A tryptophan, with its broad indole ring, sits on a helix of the target, an acylphosphatase from Actinomycetota. Around it lie alanines, a valine and a leucine, bordered by charged side chains. The binder is a helical miniprotein of 76 residues. All structures and outcomes here are computed, and none is confirmed by experiment.

Target sequence: MTPIHDDATVARRVVVHGRVQGVFFRDTCRREATRLGVAGYIRNEPDGTVSAEFEGAPVAVDAMIAWMRQGPRHAVVDRADVEEISPSGREGFRVA

Starting binder: DEAYVRSLAPAHRRRWRRLDRLRDIAMQVLEGIVRDPGAIPPADRRRMLRHIAETYARVARVKREIREADARRVAQ

This is the structural model for those sequences.
């Protein structure tokens, strides 16, 4: 008898470029990630970008990626670099 | 049906509850799309809708497999 497999957990790293700092990107992202049960972190980088890692159900991580490409109300996202990474077993979502 | 879920073998009960949470997450994603469809690029929206549908189908399939396995366990 084949055991019943859990749904896959996926992880992605995202770096967004543009007018993305100083526009509540990190706080808004944390609220969305918490609502969707996505683990990981988001961080402002010294070069002016915002980076994040998301880990969770594929449908939820996809939603977070789409959200990152749009950004919150006053953000202007010019480019989003997305990379598949291995899940690391993170719990919770934090602003770093 | 909470009574049925409580009657499942522990591993099946845990899996069933995880499937319920996954379905709820997919519903939350769908509700977000419906509330403001223009907030998400069209290609991303199409992919998200596909993943939502696949998630619902997977949840239904795995719950059916759990029911079948549990029925065999109980009949023995």
């Amino acid at each position: 008898m084949t055991p019943i497999h859990d749904d896959a957990t996926v992880a992605r790293r995202v770096v967004v470029h543009g007018r993305v700092q100083g526009v509540f990107f990190r706080d808004t992202c944390r609220r969305e990630a918490t609502r969707l049960g996505v683990a990981g972190y988001i961080r402002n980088e010294p070069d002016g970008t915002v980076s994040a890692e998301f880990e969770g159900a594929p449908v939820a991580v996809d939603a977070m990626i789409a959200w990152m490409r749009q950004g919150p109300r006053h953000a202007v996202v010019d480019r989003a670099d997305v990379e598949e990474i291995s899940p690391s077993g993170r719990e919770g979502f934090r602003v770093a | 049906d909470e009574a049925y879920v409580r009657s499942l073998a522990p591993a099946h009960r845990r899996r069933w509850r995880r499937l319920d949470r996954l379905r709820d997450i997919a519903m939350q994603v769908l509700e977000g799309i419906v509330r403001d469809p223009g907030a998400i690029p069209p290609a991303d929206r199409r992919r998200m809708l596909r993943h939502i549908a696949e998630t619902y189908a997977r949840v239904a399939r795995v719950k059916r497999e759990i029911r079948e396995a549990d029925a065999r366990r109980v009949a023995q």

Each round makes one mutation in the binder and compares the variant with the running best, initially the starting design.

The first round puts lysine in place of Asp44, a residue of the binder's third helix that forms a salt bridge with target Arg69. Predicted target engagement is greatly reduced, and Asp44 stays. The variant cannot be placed on the target with confidence, probably because the charge reversal turns attraction into repulsion.

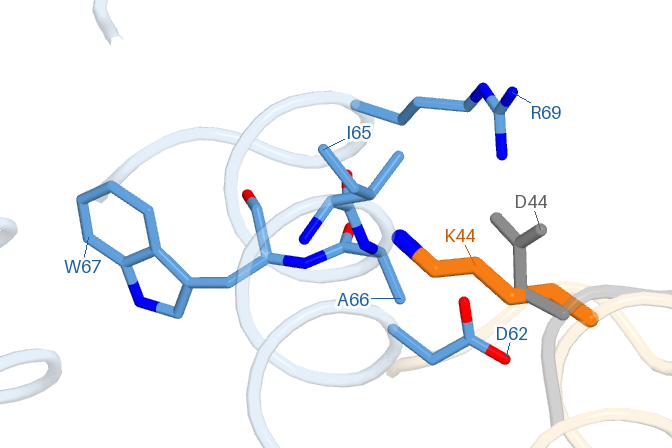
Lysine (orange) in place of Asp44 (gray), laid onto the earlier pose, with target residues including Ala66 and Arg69 in blue. Dashes in these pictures mark polar contacts in a single prediction; only those that persist from model to model count as bonds in the text.

Next comes alanine in place of Arg15, which reaches from the second helix to lie against target Ile4 and pair with target Asp6. Per the model, this probably enhances recognition by a large margin, and the variant becomes the running best. Ala15 holds no lasting contact. Elsewhere, binder Ile40 gains target Trp67 and binder Gln28 gains a backbone hydrogen bond to target Arg35, although binder Ile25 leaves target Leu36 and the Arg35 residues of the two chains draw close. Giving up one salt bridge may let the binder settle better overall.

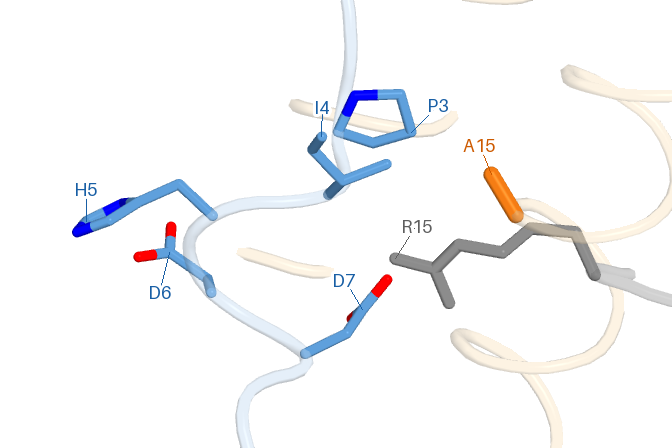
Alanine in place of Arg15, beside target Ile4, His5 and Asp6.

The third round tries threonine in place of Ile40, a loop residue resting on target Ala66 and Trp67. The predicted binding outlook is strongly negative. Threonine only grazes Ala66, and other contacts disappear, including that of binder Pro41 with target Arg69. A smaller, polar side chain seems a poor cover for this nonpolar patch.

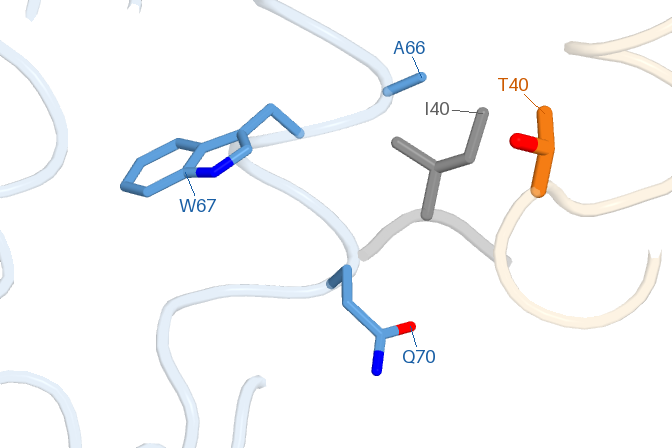
Threonine in place of Ile40, with target Ala66, Trp67 and Gln70.

Lysine in place of Glu65 alters a third-helix position with no consistent target partner. Modelled engagement falls far below the running best. Lysine finds no partner either, yet binder Ile40 loses target Trp67 and binder Met48 loses target Val59. Direct contacts do not explain this, though added positive charge on an arginine-rich binder could act indirectly.

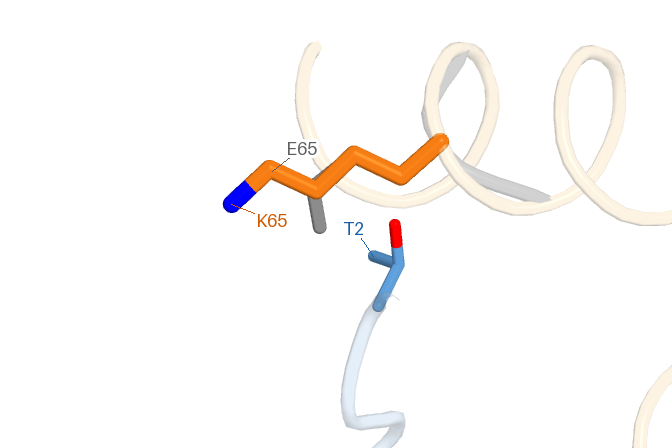
Lysine in place of Glu65, with the old binder laid onto the new pose and target Thr2 drawn.

The fifth round places threonine at Gly38, a loop residue that brushes target Gln70. The model suggests severely impaired recognition. Threonine makes no stable contact, the hydrogen bond from binder Gln28 is lost, and binder Arg47 approaches the like charge of target Arg12. The loop may need a backbone shape that is easy for glycine and difficult for a β-branched residue.

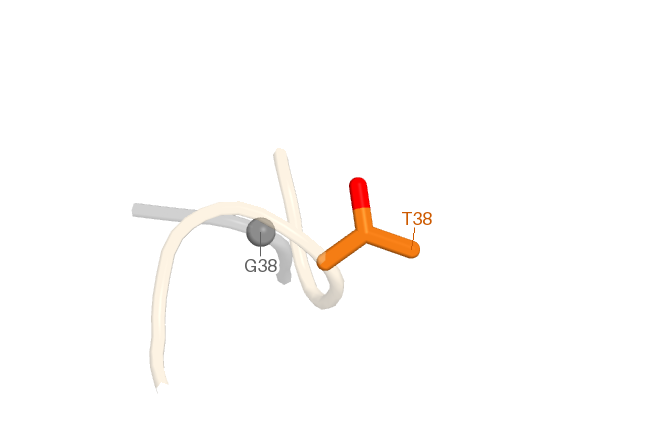
Threonine in place of Gly38, with the old binder laid onto the new pose and no target residue near enough to draw.

One position along, glycine goes in place of Ala39, which lightly touches target Trp67 and Gln70. The computed binding outlook is positive, and Gly39 joins Ala15 in the running best. Glycine keeps the same faint contacts, while binder Met48 loses target Val59, so contacts do not account for the gain. Extra backbone freedom may help the loop seat its neighboring Ile40.

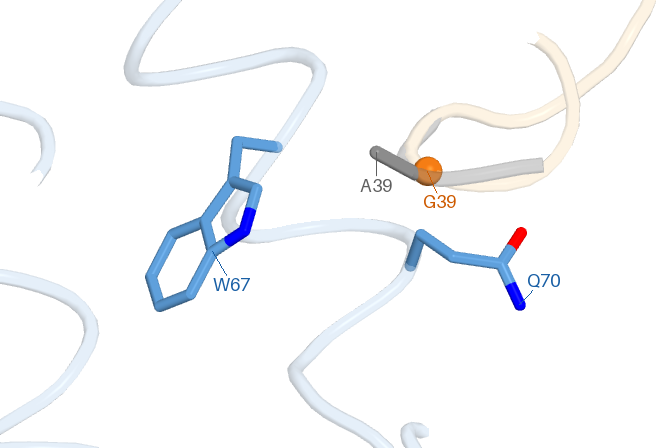
Glycine in place of Ala39, near target Trp67 and Gln70.

The seventh round introduces tryptophan in place of Gln28, the second-helix residue with a backbone hydrogen bond to target Arg35. Predicted engagement is reduced relative to the running best. Tryptophan merely skims target Leu36, and the binder shifts, taking its Ile40 off target Ala66 and Trp67. The large ring is presumably hard to accommodate in the earlier arrangement.

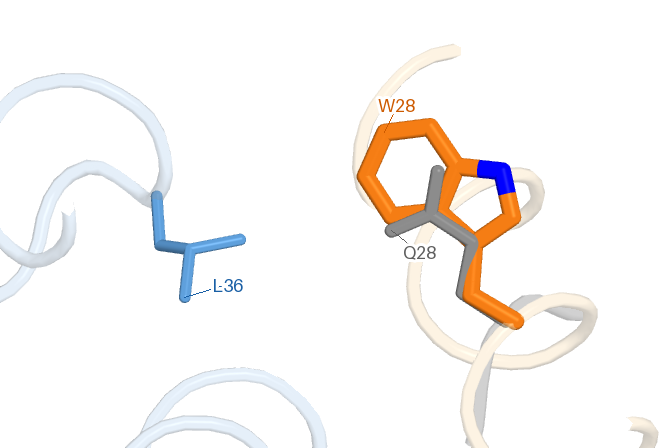
Tryptophan in place of Gln28, near target Leu36, with the old binder laid onto the new pose.

Phenylalanine then goes in place of His51, which lies on the third helix against target Pro58, Val59 and Asp62 and hydrogen bonds to the aspartate. Per the model, recognition is probably left intact, and the running best keeps histidine. Phenylalanine covers the same three residues without the hydrogen bond, suggesting that a well-fitted ring can suffice here.

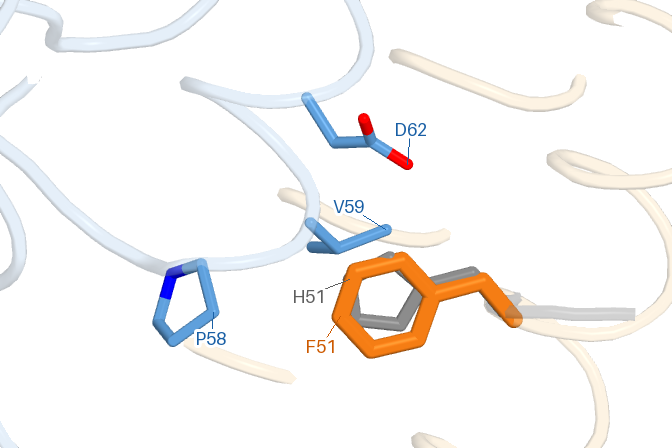
Phenylalanine in place of His51, with target Pro58, Val59 and Asp62.

The ninth round tests asparagine in place of Arg58, a third-helix residue in glancing contact with target Asp7. The expected binding outlook is markedly negative. Asparagine has no persistent target contact, but the loss of so faint an interaction does not explain so large a drop.

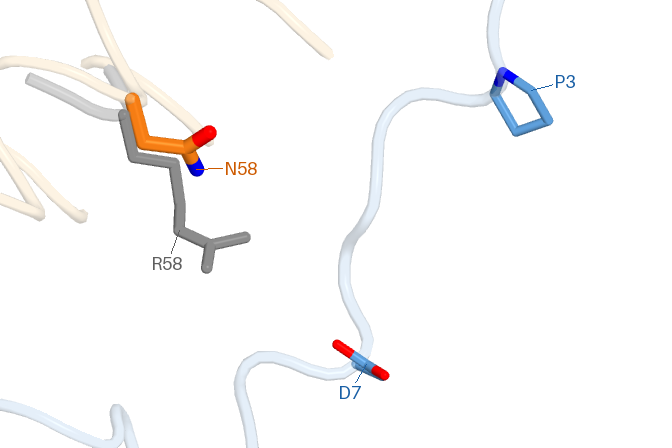
Asparagine in place of Arg58, with target Pro3 and Asp7.

On the second helix, phenylalanine takes the place of Ala26, which just reaches target Val59. Computed engagement is lower than for the running best. The ring packs against Val59 and nearby binder residues gain contacts, but binder Met48 loses target Asp62 and binder His51 loses target Pro58. Extra bulk on one helix may pry the other from its seat.

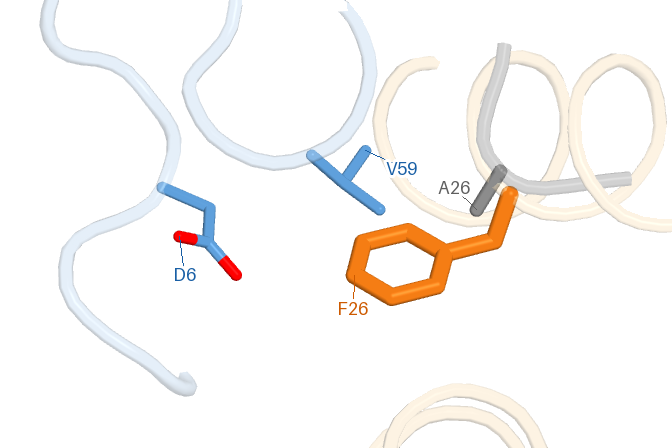
Phenylalanine in place of Ala26, with target Asp6 and Val59.

The eleventh round puts phenylalanine in place of Ile25, which in the running best sits against target Ala60. According to the model, this probably impairs recognition greatly. No reliable arrangement of the complex emerges. A plausible reading is that the helix runs too close to the target here to admit a rigid aromatic ring.

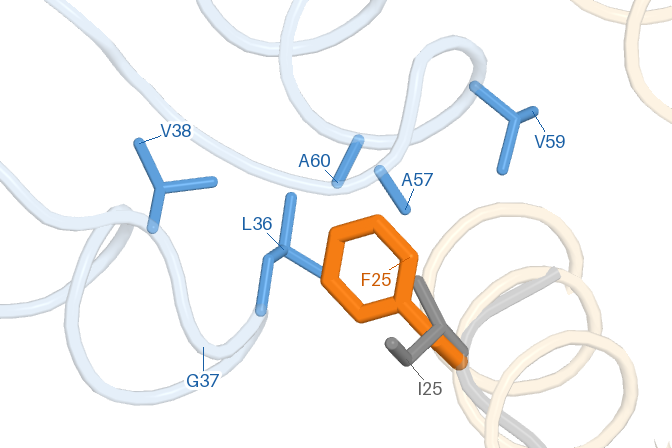
Phenylalanine in place of Ile25, laid onto the earlier pose, with target residues including Leu36, Ala57 and Ala60.

Leucine in place of Met48 changes a third-helix residue that lies against target Asp62 and Ala63. The modelled binding outlook is favorable, and Leu48 is carried forward. It keeps both contacts and adds target Ala66. Branched and less flexible than methionine, leucine probably fills the shallow space over these alanines more snugly.

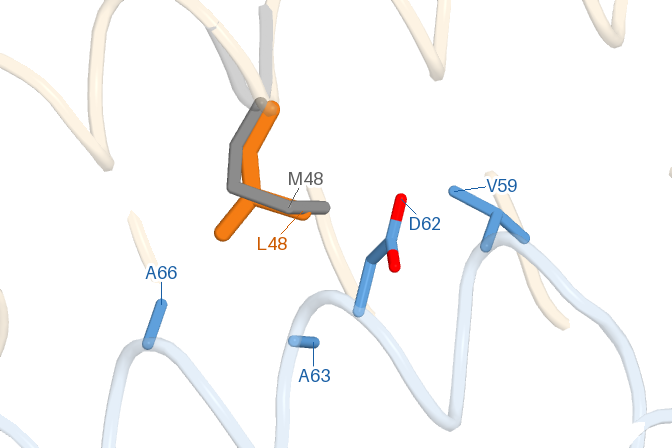
Leucine in place of Met48, with target Val59, Asp62, Ala63 and Ala66.

The thirteenth round brings aspartate in place of Gly32, where the second helix passes lightly over target Arg35. Predicted engagement drops steeply. Aspartate forms a salt bridge with that arginine, but it also sits near the negative charge of target Glu32, and binder Gln28 loses its backbone hydrogen bond. These costs appear to outweigh the new ion pair.

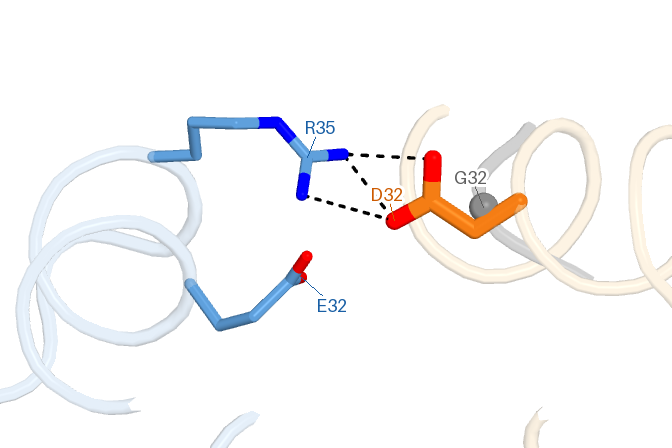
Aspartate in place of binder Gly32, with target Glu32 and Arg35.

Valine is next tried in place of Ile40, the loop's contact with target Ala66 and Trp67. The model indicates that recognition is probably preserved, and isoleucine stays. Valine retains both partners. Since it has nearly the shape of threonine, the earlier loss at this position more likely reflects polarity than size.

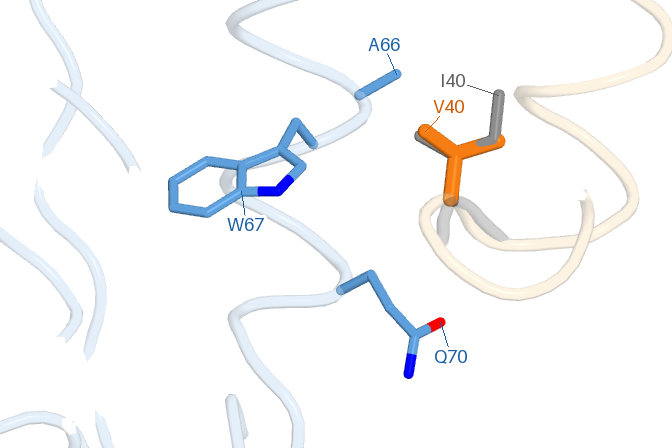
Valine in place of Ile40, with target Ala66, Trp67 and Gln70.

The fifteenth round sets glutamate in place of Arg58, which now brushes target Ile4, His5 and Asp7. The predicted binding outlook is neutral, and the running best is unchanged. Glutamate rests against Ile4, and a positive charge appears unnecessary at this position.

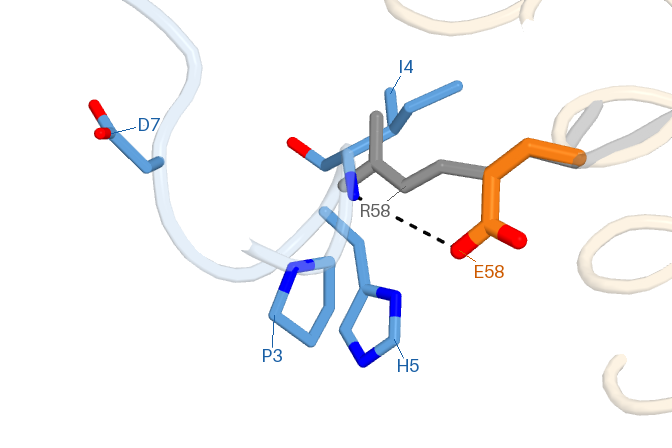
Glutamate in place of Arg58, with target Pro3, Ile4, His5 and Asp7.

Alanine in place of Arg58 shortens the side chain that makes those same light contacts. Computed engagement is comparable to the running best, which keeps arginine. Alanine has no regular target partner, so contact here seems dispensable. The asparagine result, obtained before Leu48 was introduced, may instead reflect that residue's poor helix-forming tendency, since arginine, glutamate and alanine all suit helices.

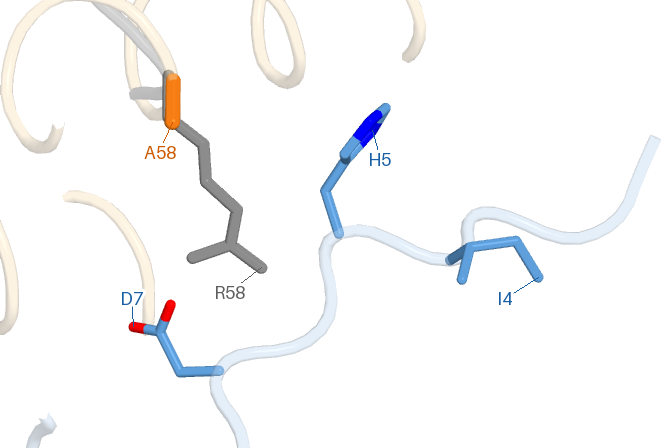
Alanine in place of Arg58, with target Ile4, His5 and Asp7.

The seventeenth round puts aspartate in place of His51, the ring that covers target Pro58 and Val59 and hydrogen bonds to target Asp62. Per the model, recognition is probably much impaired, and histidine stays. The variant's position on the target is uncertain. Unlike phenylalanine, aspartate gives up the ring and would bring a negative charge beside Asp62, and either change could contribute.

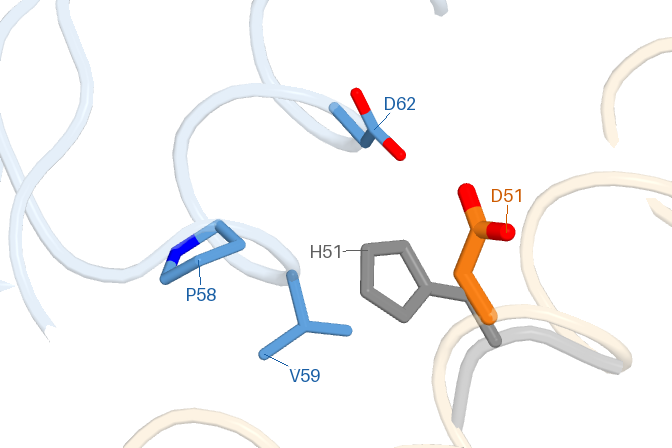
Aspartate in place of His51, laid onto the earlier pose, with target Pro58, Val59 and Asp62.

The best design overall carries alanine in place of Arg15, glycine in place of Ala39 and leucine in place of Met48. It ranks far above the start, and its interface is predicted with confidence.

Final binder: DEAYVRSLAPAHRRAWRRLDRLRDIAMQVLEGIVRDPGGIPPADRRRLLRHIAETYARVARVKREIREADARRVAQ

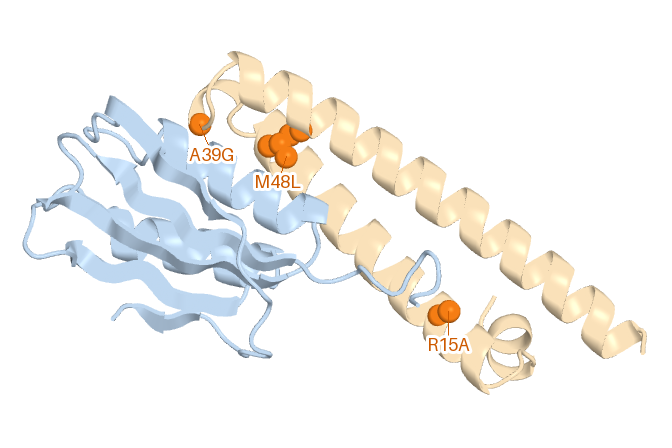
The final complex, with the target in pale blue, the binder in pale orange and the side chains changed from the start as orange spheres.

Against this target, the predictions favor medium-sized aliphatic side chains over the nonpolar face of its helices. Binder Ile25 meets target Ala60, binder Val29 meets target Leu36 and Ala63, and binder Leu48 spans target Asp62, Ala63 and Ala66. Isoleucine or valine at binder position 40 covers target Ala66 and Trp67, preferably with glycines at loop positions 38 and 39. Binder position 51 suits a ring, histidine or phenylalanine, against target Pro58, Val59 and Asp62.

Polar contacts frame this patch in the modelled complex. Binder Asp44 pairs with target Arg69, binder Arg47 pairs with target Asp62, and binder Gln28 makes a backbone hydrogen bond to target Arg35. Near the target's N-terminal segment, alanine is favored over arginine at binder position 15, while position 58 accepts helix-forming residues of differing charge.

The predictions disfavor aromatic bulk at binder positions 25, 26 and 28, threonine at 38 or 40, aspartate at 32 or 51, lysine at 44 or 65, and asparagine at 58. They reward the fit of the whole interface, so an added contact or salt bridge must be weighed against whatever it displaces.